A minibinder against a CUB domain of the Drosophila cubilin homolog

The starting design was a 65-residue minibinder, with a short strand and three helices, lying against a CUB domain of the Drosophila melanogaster cubilin homolog.

Target: CGNQLITIDRSVIGFHSPGYPNGYEQDLNCFWTLVPSNPAMHAVLTLSQIDLEIFSEDCIADYVKIFSGSDLQNWSELRTLCSLPTESSDRVFHGRPYLRVEFVTDPSVNKTGFNGIVRTA

Starting design: QPPPHTVFILTIETVLSTGDPEVARLLEELLRALENEDASDEEIVKAADRFLKEIVKNRRRFYSQ

This is the structural model for those sequences.
């Protein structure tokens, strides 16, 4: 799902996984590219909640993966998450200027998903 | 209710359309923090958490649109 460019401007504030907060579907492979509407700025994602199924080995079942890129073809992984980081600084992700978010779920138990805010800076 | 996989963003227009004064207040606080160049990651995260928690409390309004 997703598989799209999302332009981030002043009208957009929230970003969330499919089905949030009621629950995500199994076997998802979703991705979104967050692009600043003003080319002099960069996309910023701040995560607020992560409620994903954690199987016996961290982040191998359901996960959200965050990448930054300077173009739309080449991405550098910043973090793979299945739970909310303890430190606030680990919840904030800066694009260069682009961000990519991948959300992958397996066929097992589903939880509520993730949400956050998006902006440009 | 829209299919979950087709709605992934929340707009300021949608937030304000509910007319909820607490949601509007928390949105204003979040926007102020985001515009403050000196705001720390902690300050931004706290404002985001307060805002989004209130959104989740009232999810029937936001989810059913």
């Amino acid at each position: 799902c997703g598989n799209q460019l999302i332009t981030i401007d002043r009208s957009v504030i929230g970003f969330h996984s499919p089905g949030y907060p009621n629950g995500y579907e199994q076997d998802l492979n979703c991705f979104w590219t967050l692009v600043p509407s003003n080319p002099a700025m960069h996309a910023v994602l701040t995560l607020s909640q992560i409620d994903l199924e954690i199987f016996s080995e961290d982040c191998i079942a359901d996960y959200v993966k965050i990448f930054s890129g300077s173009d739309l073809q080449n991405w550098s992984e910043l973090r793979t998450l299945c739970s909310l980081p303890t430190e606030s600084s680990d919840r904030v992700f800066h694009g260069r200027p682009y961000l990519r978010v991948e959300f992958v779920t397996d066929p097992s138990v589903n939880k509520t998903g993730f949400n956050g805010i998006v902006r440009t800076a | 209710q829209p299919p979950p996989h087709t709605v992934f963003i929340l707009t300021i227009e949608t937030v304000l359309s509910t007319g909820d004064p607490e949601v509007a207040r928390l949105l204003e606080e979040l926007l102020r923090a985001l515009e403050n160049e000196d705001a720390s990651d902690e300050e931004i995260v706290k404002a985001a958490d307060r805002f989004l928690k209130e959104i989740v409390k009232n999810r029937r309004r936001f989810y059913s649109q």

The binder's strand and flanking residues made backbone hydrogen bonds along the target's edge, from Ser11 to His16. From the binder's helices, Leu30, Leu34, Ala48 and Leu52 gathered around the target's Ile117. All structures and changes in binding described here came from prediction, not measurement.

The first round, E42W with V56E, was predicted to be harmless. The binder's Glu56 hydrogen-bonded to the target's Tyr20 and Asn115, which valine had only grazed, while Trp42 remained as peripheral as the glutamate before it. The new bonds brought no net gain, and neither swap was kept.

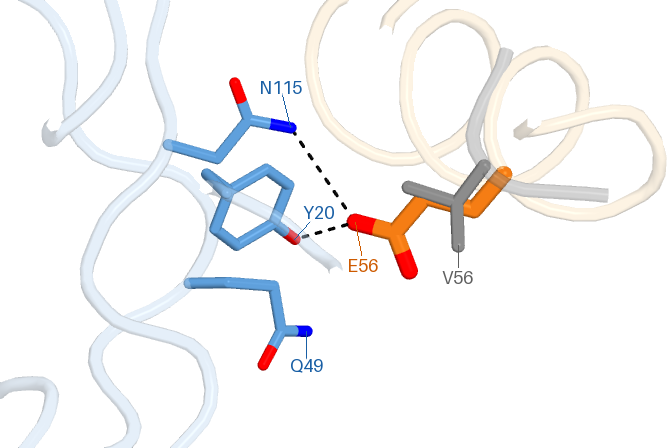
V56E near the target's Tyr20 and Asn115, with the old side chain gray, the new one orange and target residues blue. Dashes in these pictures mark polar contacts in a single prediction; some don't hold up in repeat predictions, and the text doesn't count them.

P4Q and I12R, in round two, left the score about level. The binder lost Pro4's contact with the target's Pro18, and its Arg12 gave up isoleucine's packing and sat near the like-charged target Arg10. The backbone bond to the target's Ser11 survived, perhaps explaining the tolerance.

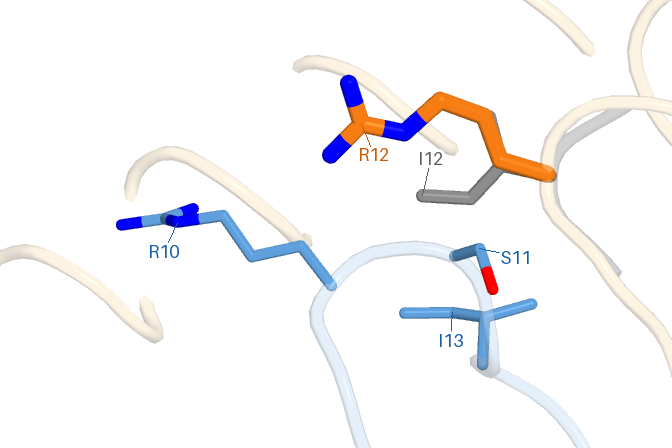
I12R beside the target's Arg10, Ser11 and Ile13.

Round three combined H5N, F8N and D49Y and was far inferior by the score. The variant could not be placed reliably, so its contacts were unknown. The swaps removed binder side chains that had touched the target's Cys1, Pro18, Trp32 and Ser48, but none could be blamed individually.

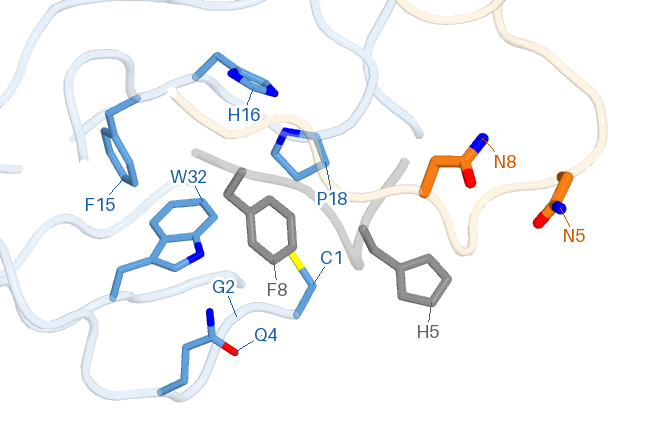
F8N and H5N, laid onto the earlier design's pose, near the target's Cys1, Pro18 and Trp32.

In round four, P4V with L30M was predicted to be harmful. The binder's Met30 still lay against the target's Ile13 and Ile117, but Val4 did not hold the target's Pro18. Elsewhere the binder's Phe51 and Arg59 lost their packing, suggesting a subtle change in fit.

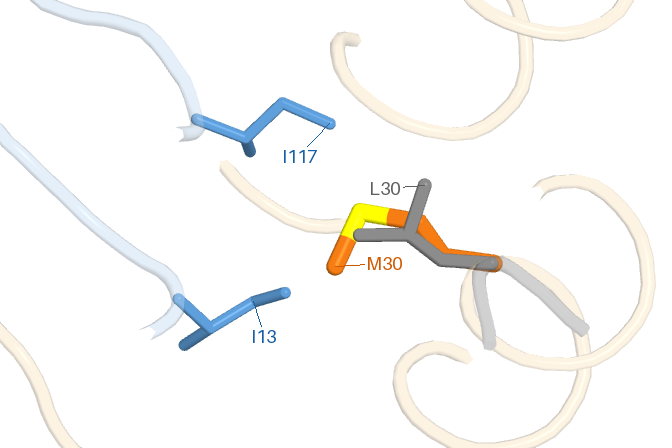
L30M with the target's Ile13 and Ile117.

I12L, L30F and V56T followed in round five, at a large predicted cost. The binder's Leu12 kept its backbone bond, and Thr56 stayed marginal. Its Phe30, however, reached only Ile117 of the target pair that leucine had bridged, and its Leu34 lost that same isoleucine. The ring may have crowded this hydrophobic cluster.

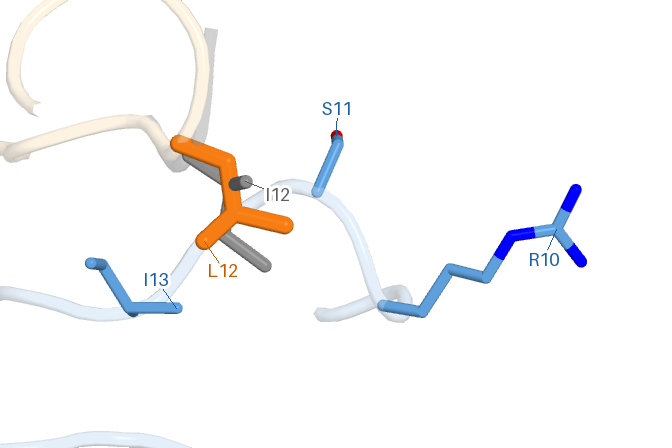
I12L next to the target's Arg10, Ser11 and Ile13.

Round six brought V7N, I12Q and I44H, which together were predicted to be harmless. Binder positions 7 and 12 retained their backbone bonds, Gln12 added a bond to the backbone of the target's Arg10, and position 44 stayed on the fringe. Main-chain contacts can often accommodate quite different side chains.

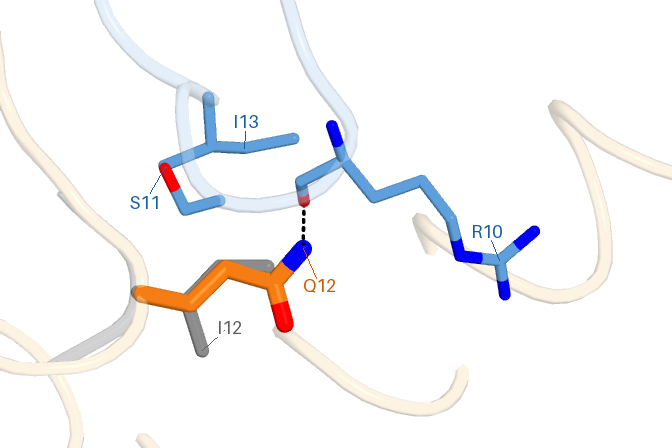
I12Q alongside the target's Arg10, Ser11 and Ile13.

V7A, F8K and D41A made little difference to the score in round seven. The binder's Lys8 abandoned phenylalanine's broad packing but stayed bonded to the target's His16. Its Ala7 now touched the target's Phe15 and Trp32, possibly compensating, while Ala41 exchanged the target's Val92 for Ser88.

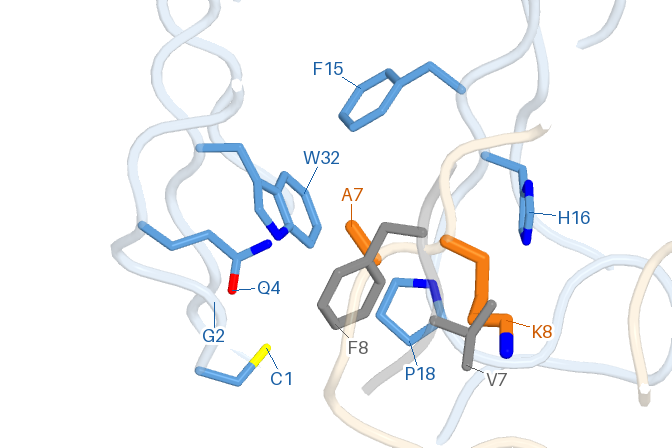
F8K and V7A near the target's Phe15, His16 and Trp32.

Round eight, with F8N, L10M and R59Q, also scored about even. The binder's Asn8 hydrogen-bonded to the target's Trp32, Met10 preserved the strand pairing, and Gln59 added a bond to the target's Asn22. F8N was therefore unlikely to explain round three alone. The starting sequence remained the working design.

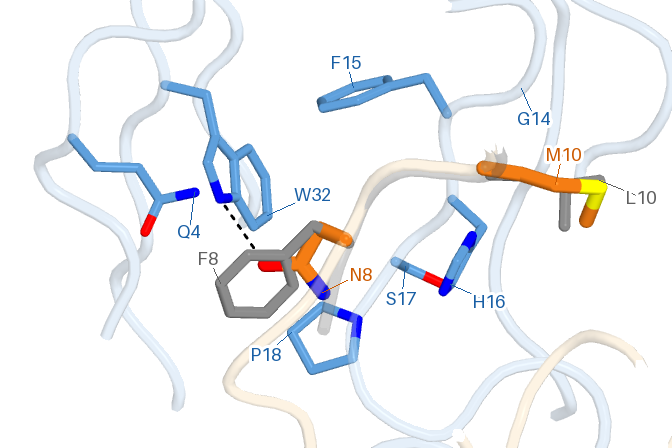
F8N and L10M by the target's Gly14, His16 and Trp32.

The ninth round paired F8T with V56L and was superior by the score. The binder's Thr8 gave up the target's Cys1 and Gly2 but nestled against Phe15, His16, Pro18 and Trp32; its branched side chain may suit an extended backbone. Leu56 reached the target's Pro21, which valine had not, and the binder's Tyr63 gained a bond to the target's Asn115. Both swaps entered the working design, with the credit unresolved.

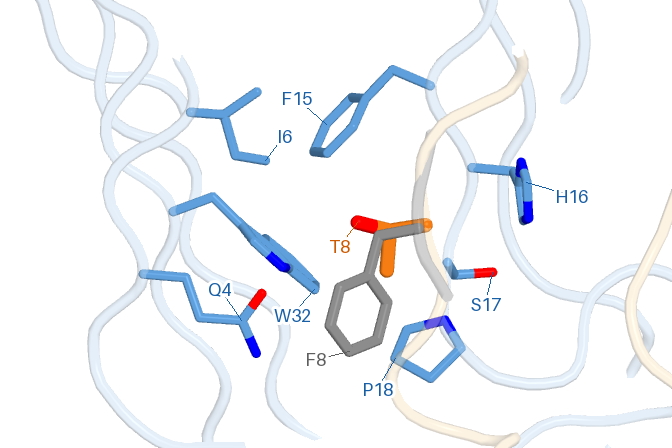
F8T among the target's Phe15, His16, Pro18 and Trp32.

T6D and L31Q, in round ten, were predicted to be harmless and were not kept. The binder's Thr6 and Leu31 had merely brushed the target's Pro18 and Ile13, respectively. Their polar replacements made no lasting contact, but there had been little to lose.

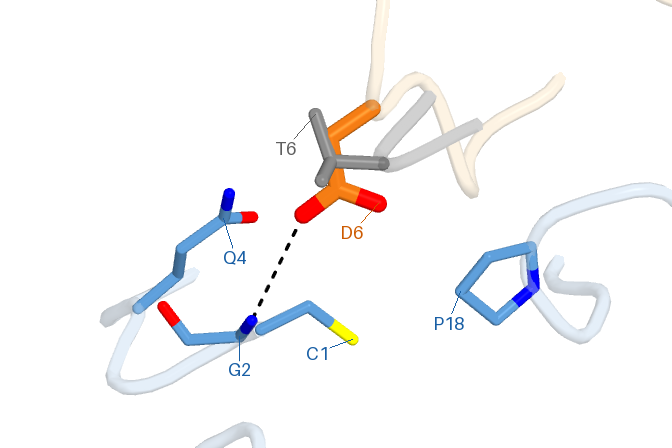
T6D near the target's Cys1 and Pro18.

Round eleven introduced I9T, L52F and R59P, a combination predicted to be helpful. The binder's Phe52 covered the target's Asn115, Gly116 and Ile117, as leucine had, and extended to Ser48, plausibly filling that surface better. Thr9 and Pro59 kept their predecessors' contacts, though proline may have stiffened the binder's loop. The binder's Glu35 also gained a salt bridge to the target's Arg10, while its Asp49 and Leu56 each lost a contact. All three swaps were carried forward.

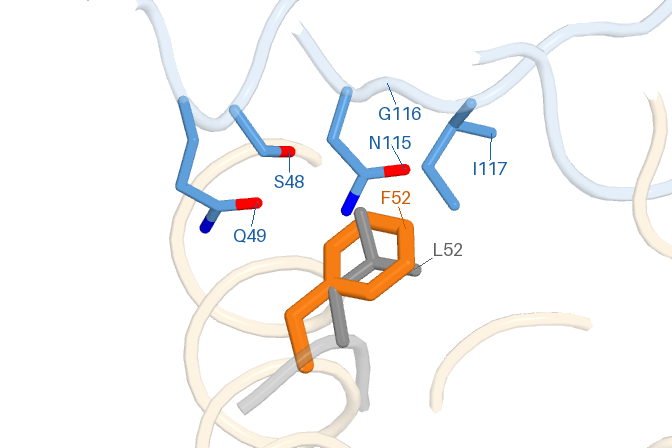
L52F against the target's Ser48, Asn115, Gly116 and Ile117.

T8A, T11F and F52N, in round twelve, gave a variant inferior to this new working design by the score. The binder's Asn52 offered one hydrogen bond to the target's Asn115 in place of the ring's broad packing, and Ala8 lost the target's Pro18. Phe11 gained contact with the target's Ser11 and Val12, apparently too little to compensate.

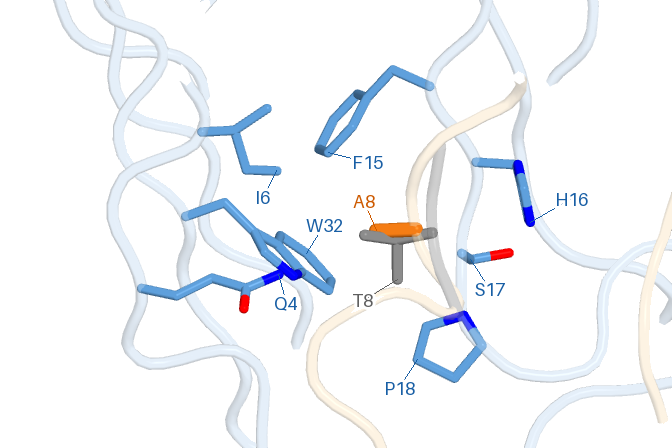
T8A near the target's Phe15, Pro18 and Trp32.

In round thirteen, V7I with Y63V was predicted to be harmful. Binder position 7 kept its backbone bond, making the tyrosine the likelier loss. It had packed against the target's His16, Tyr20 and Pro21 and bonded to Asn115, a span beyond valine's reach. The binder's Phe62 took up some of that packing, but its Gln65 lost the target's Asn22.

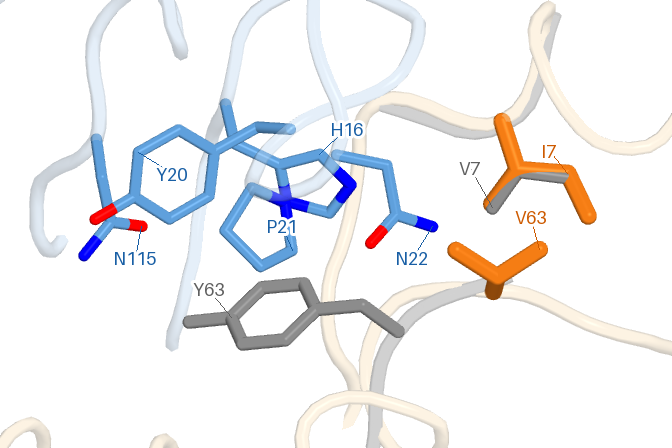
Y63V and V7I with the target's His16, Tyr20, Pro21 and Asn115.

Round fourteen's H5A, E35P and V45K proved far inferior by the score. The binder's Pro35 removed the salt bridge to the target's Arg10 and put a poor helix former in the second helix. Its Lys45 brought positive charge beside the target's Arg91, where valine had packed. Either could have hurt, whereas position 5 was marginal before and after.

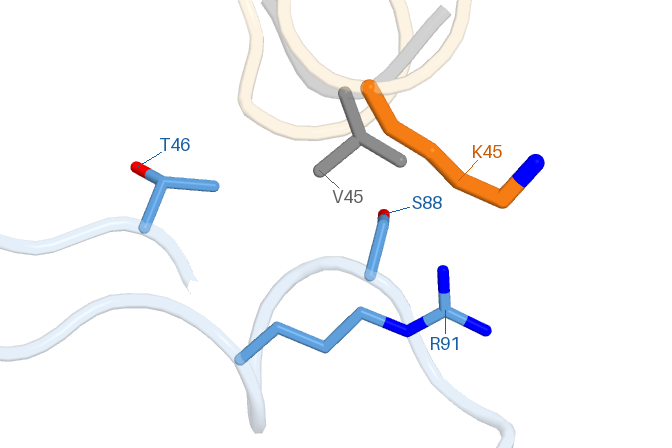
V45K beside the target's Ser88 and Arg91.

T8I, V45L and Y63Q were predicted to be very harmful in round fifteen. The binder's Gln63 replaced tyrosine's many contacts with a bond to the backbone of the target's Tyr20. Ile8 traded the target's Phe15 for Ile6, and Leu45 added the target's Thr46. The binder's Glu35 salt bridge disappeared too, so several losses may have combined.

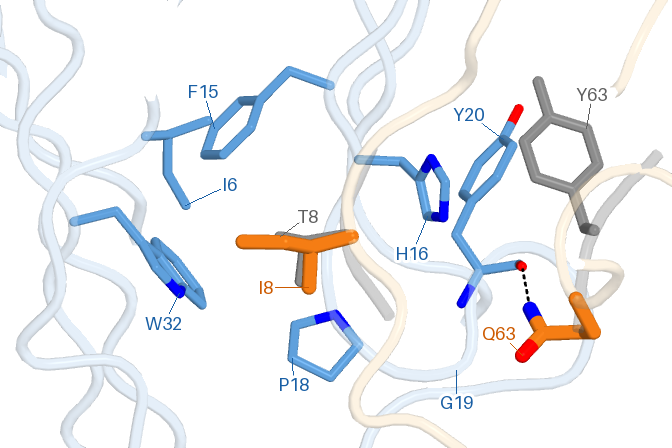
T8I and Y63Q near the target's His16, Pro18, Tyr20 and Trp32.

Round sixteen, L27G with P59R, was also far inferior by the score. The binder's Arg59 still touched the target's Pro21, and its Leu27 had only skimmed the target's Ile13, so direct contacts explained little. Glycine may have weakened the binder's second helix, whose Glu35 lost its salt bridge, and removing proline may have loosened the loop.

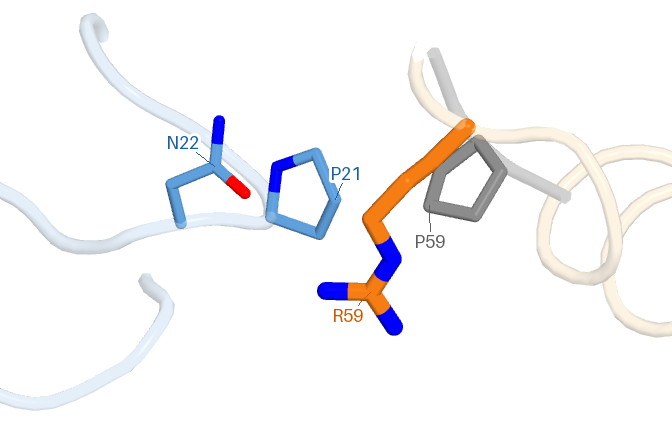
P59R by the target's Pro21 and Asn22.

In round seventeen, T8F, T9I and T11D were predicted to be harmful together. The restored binder Phe8 exchanged the target's Phe15 for Ser17, Ile9 shifted from the target's Val12 to Ile13, and Asp11 made no stable contact. The salt bridge was again absent. This fitted a preference for threonines here, although aspartate, a poor strand former, could also have been responsible.

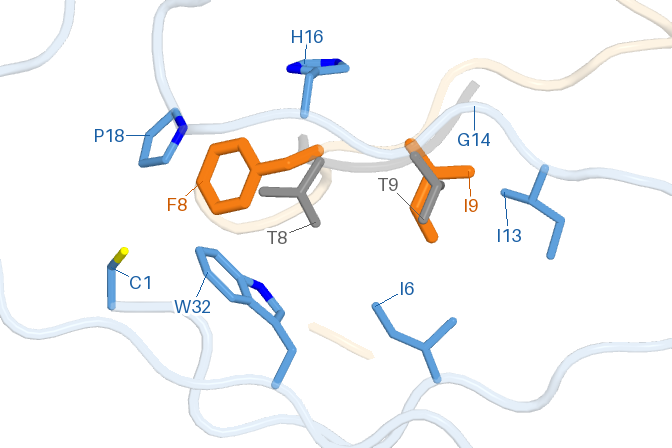
T8F and T9I near the target's Ile6, Ile13, His16 and Trp32.

V7P, V15I and S64A, in round eighteen, were predicted to be harmless. The binder's Pro7 kept the backbone bond to the target's His16, as every other modelled residue there except alanine had, while positions 15 and 64 remained peripheral. None was retained.

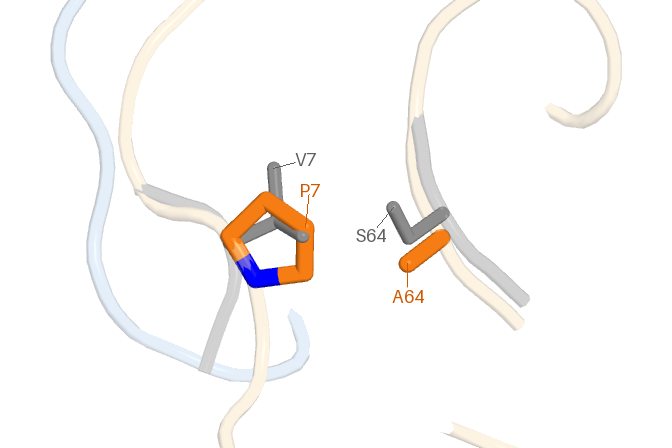
V7P and S64A, with no target residue close enough to be drawn.

The best design overall was the one from round eleven, carrying F8T, I9T, L52F, V56L and R59P. It was far superior to the start by the score, with a confidently predicted interface.

Final design: QPPPHTVTTLTIETVLSTGDPEVARLLEELLRALENEDASDEEIVKAADRFFKEILKNPRRFYSQ

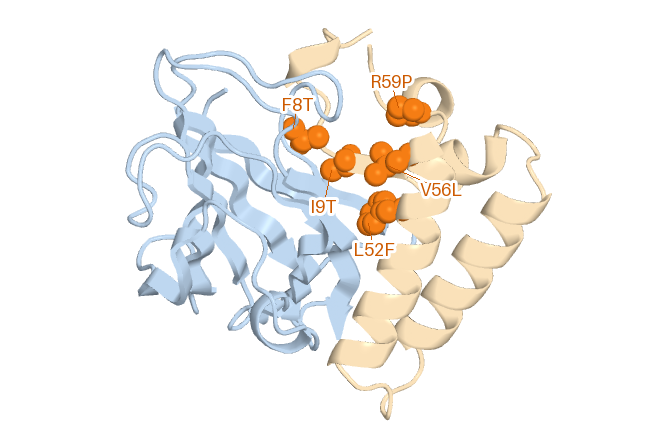
The final complex, with the target pale blue, the binder pale orange and side chains differing from the start as orange spheres.

For this target, the predictions favored backbone pairing from binder positions 7, 8, 10 and 12 along the target's Ser11 to His16. Side chains there could vary considerably, with threonines at 8 and 9 in the best combination. Around the target's Ile13 and Ile117, they favored a hydrophobic cluster of binder Leu30, Leu34, Ala48 and Phe52. Near the target's Tyr20 and Pro21, they favored binder Leu56, Pro59 and especially Tyr63, which offered both a ring for packing and a hydrogen bond. An acidic binder residue at 35 suited the target's Arg10, and a compact, uncharged one at 45 suited its Ser88 and Arg91.

Because swaps always came in groups, the cautions were inferences. The predictions argued against replacing the binder's rings at 52 and 63 with smaller residues, substituting Leu30, placing positive charge at 45, or putting glycine or proline in the second helix. Extra hydrogen bonds did not, by themselves, ensure better predicted binding.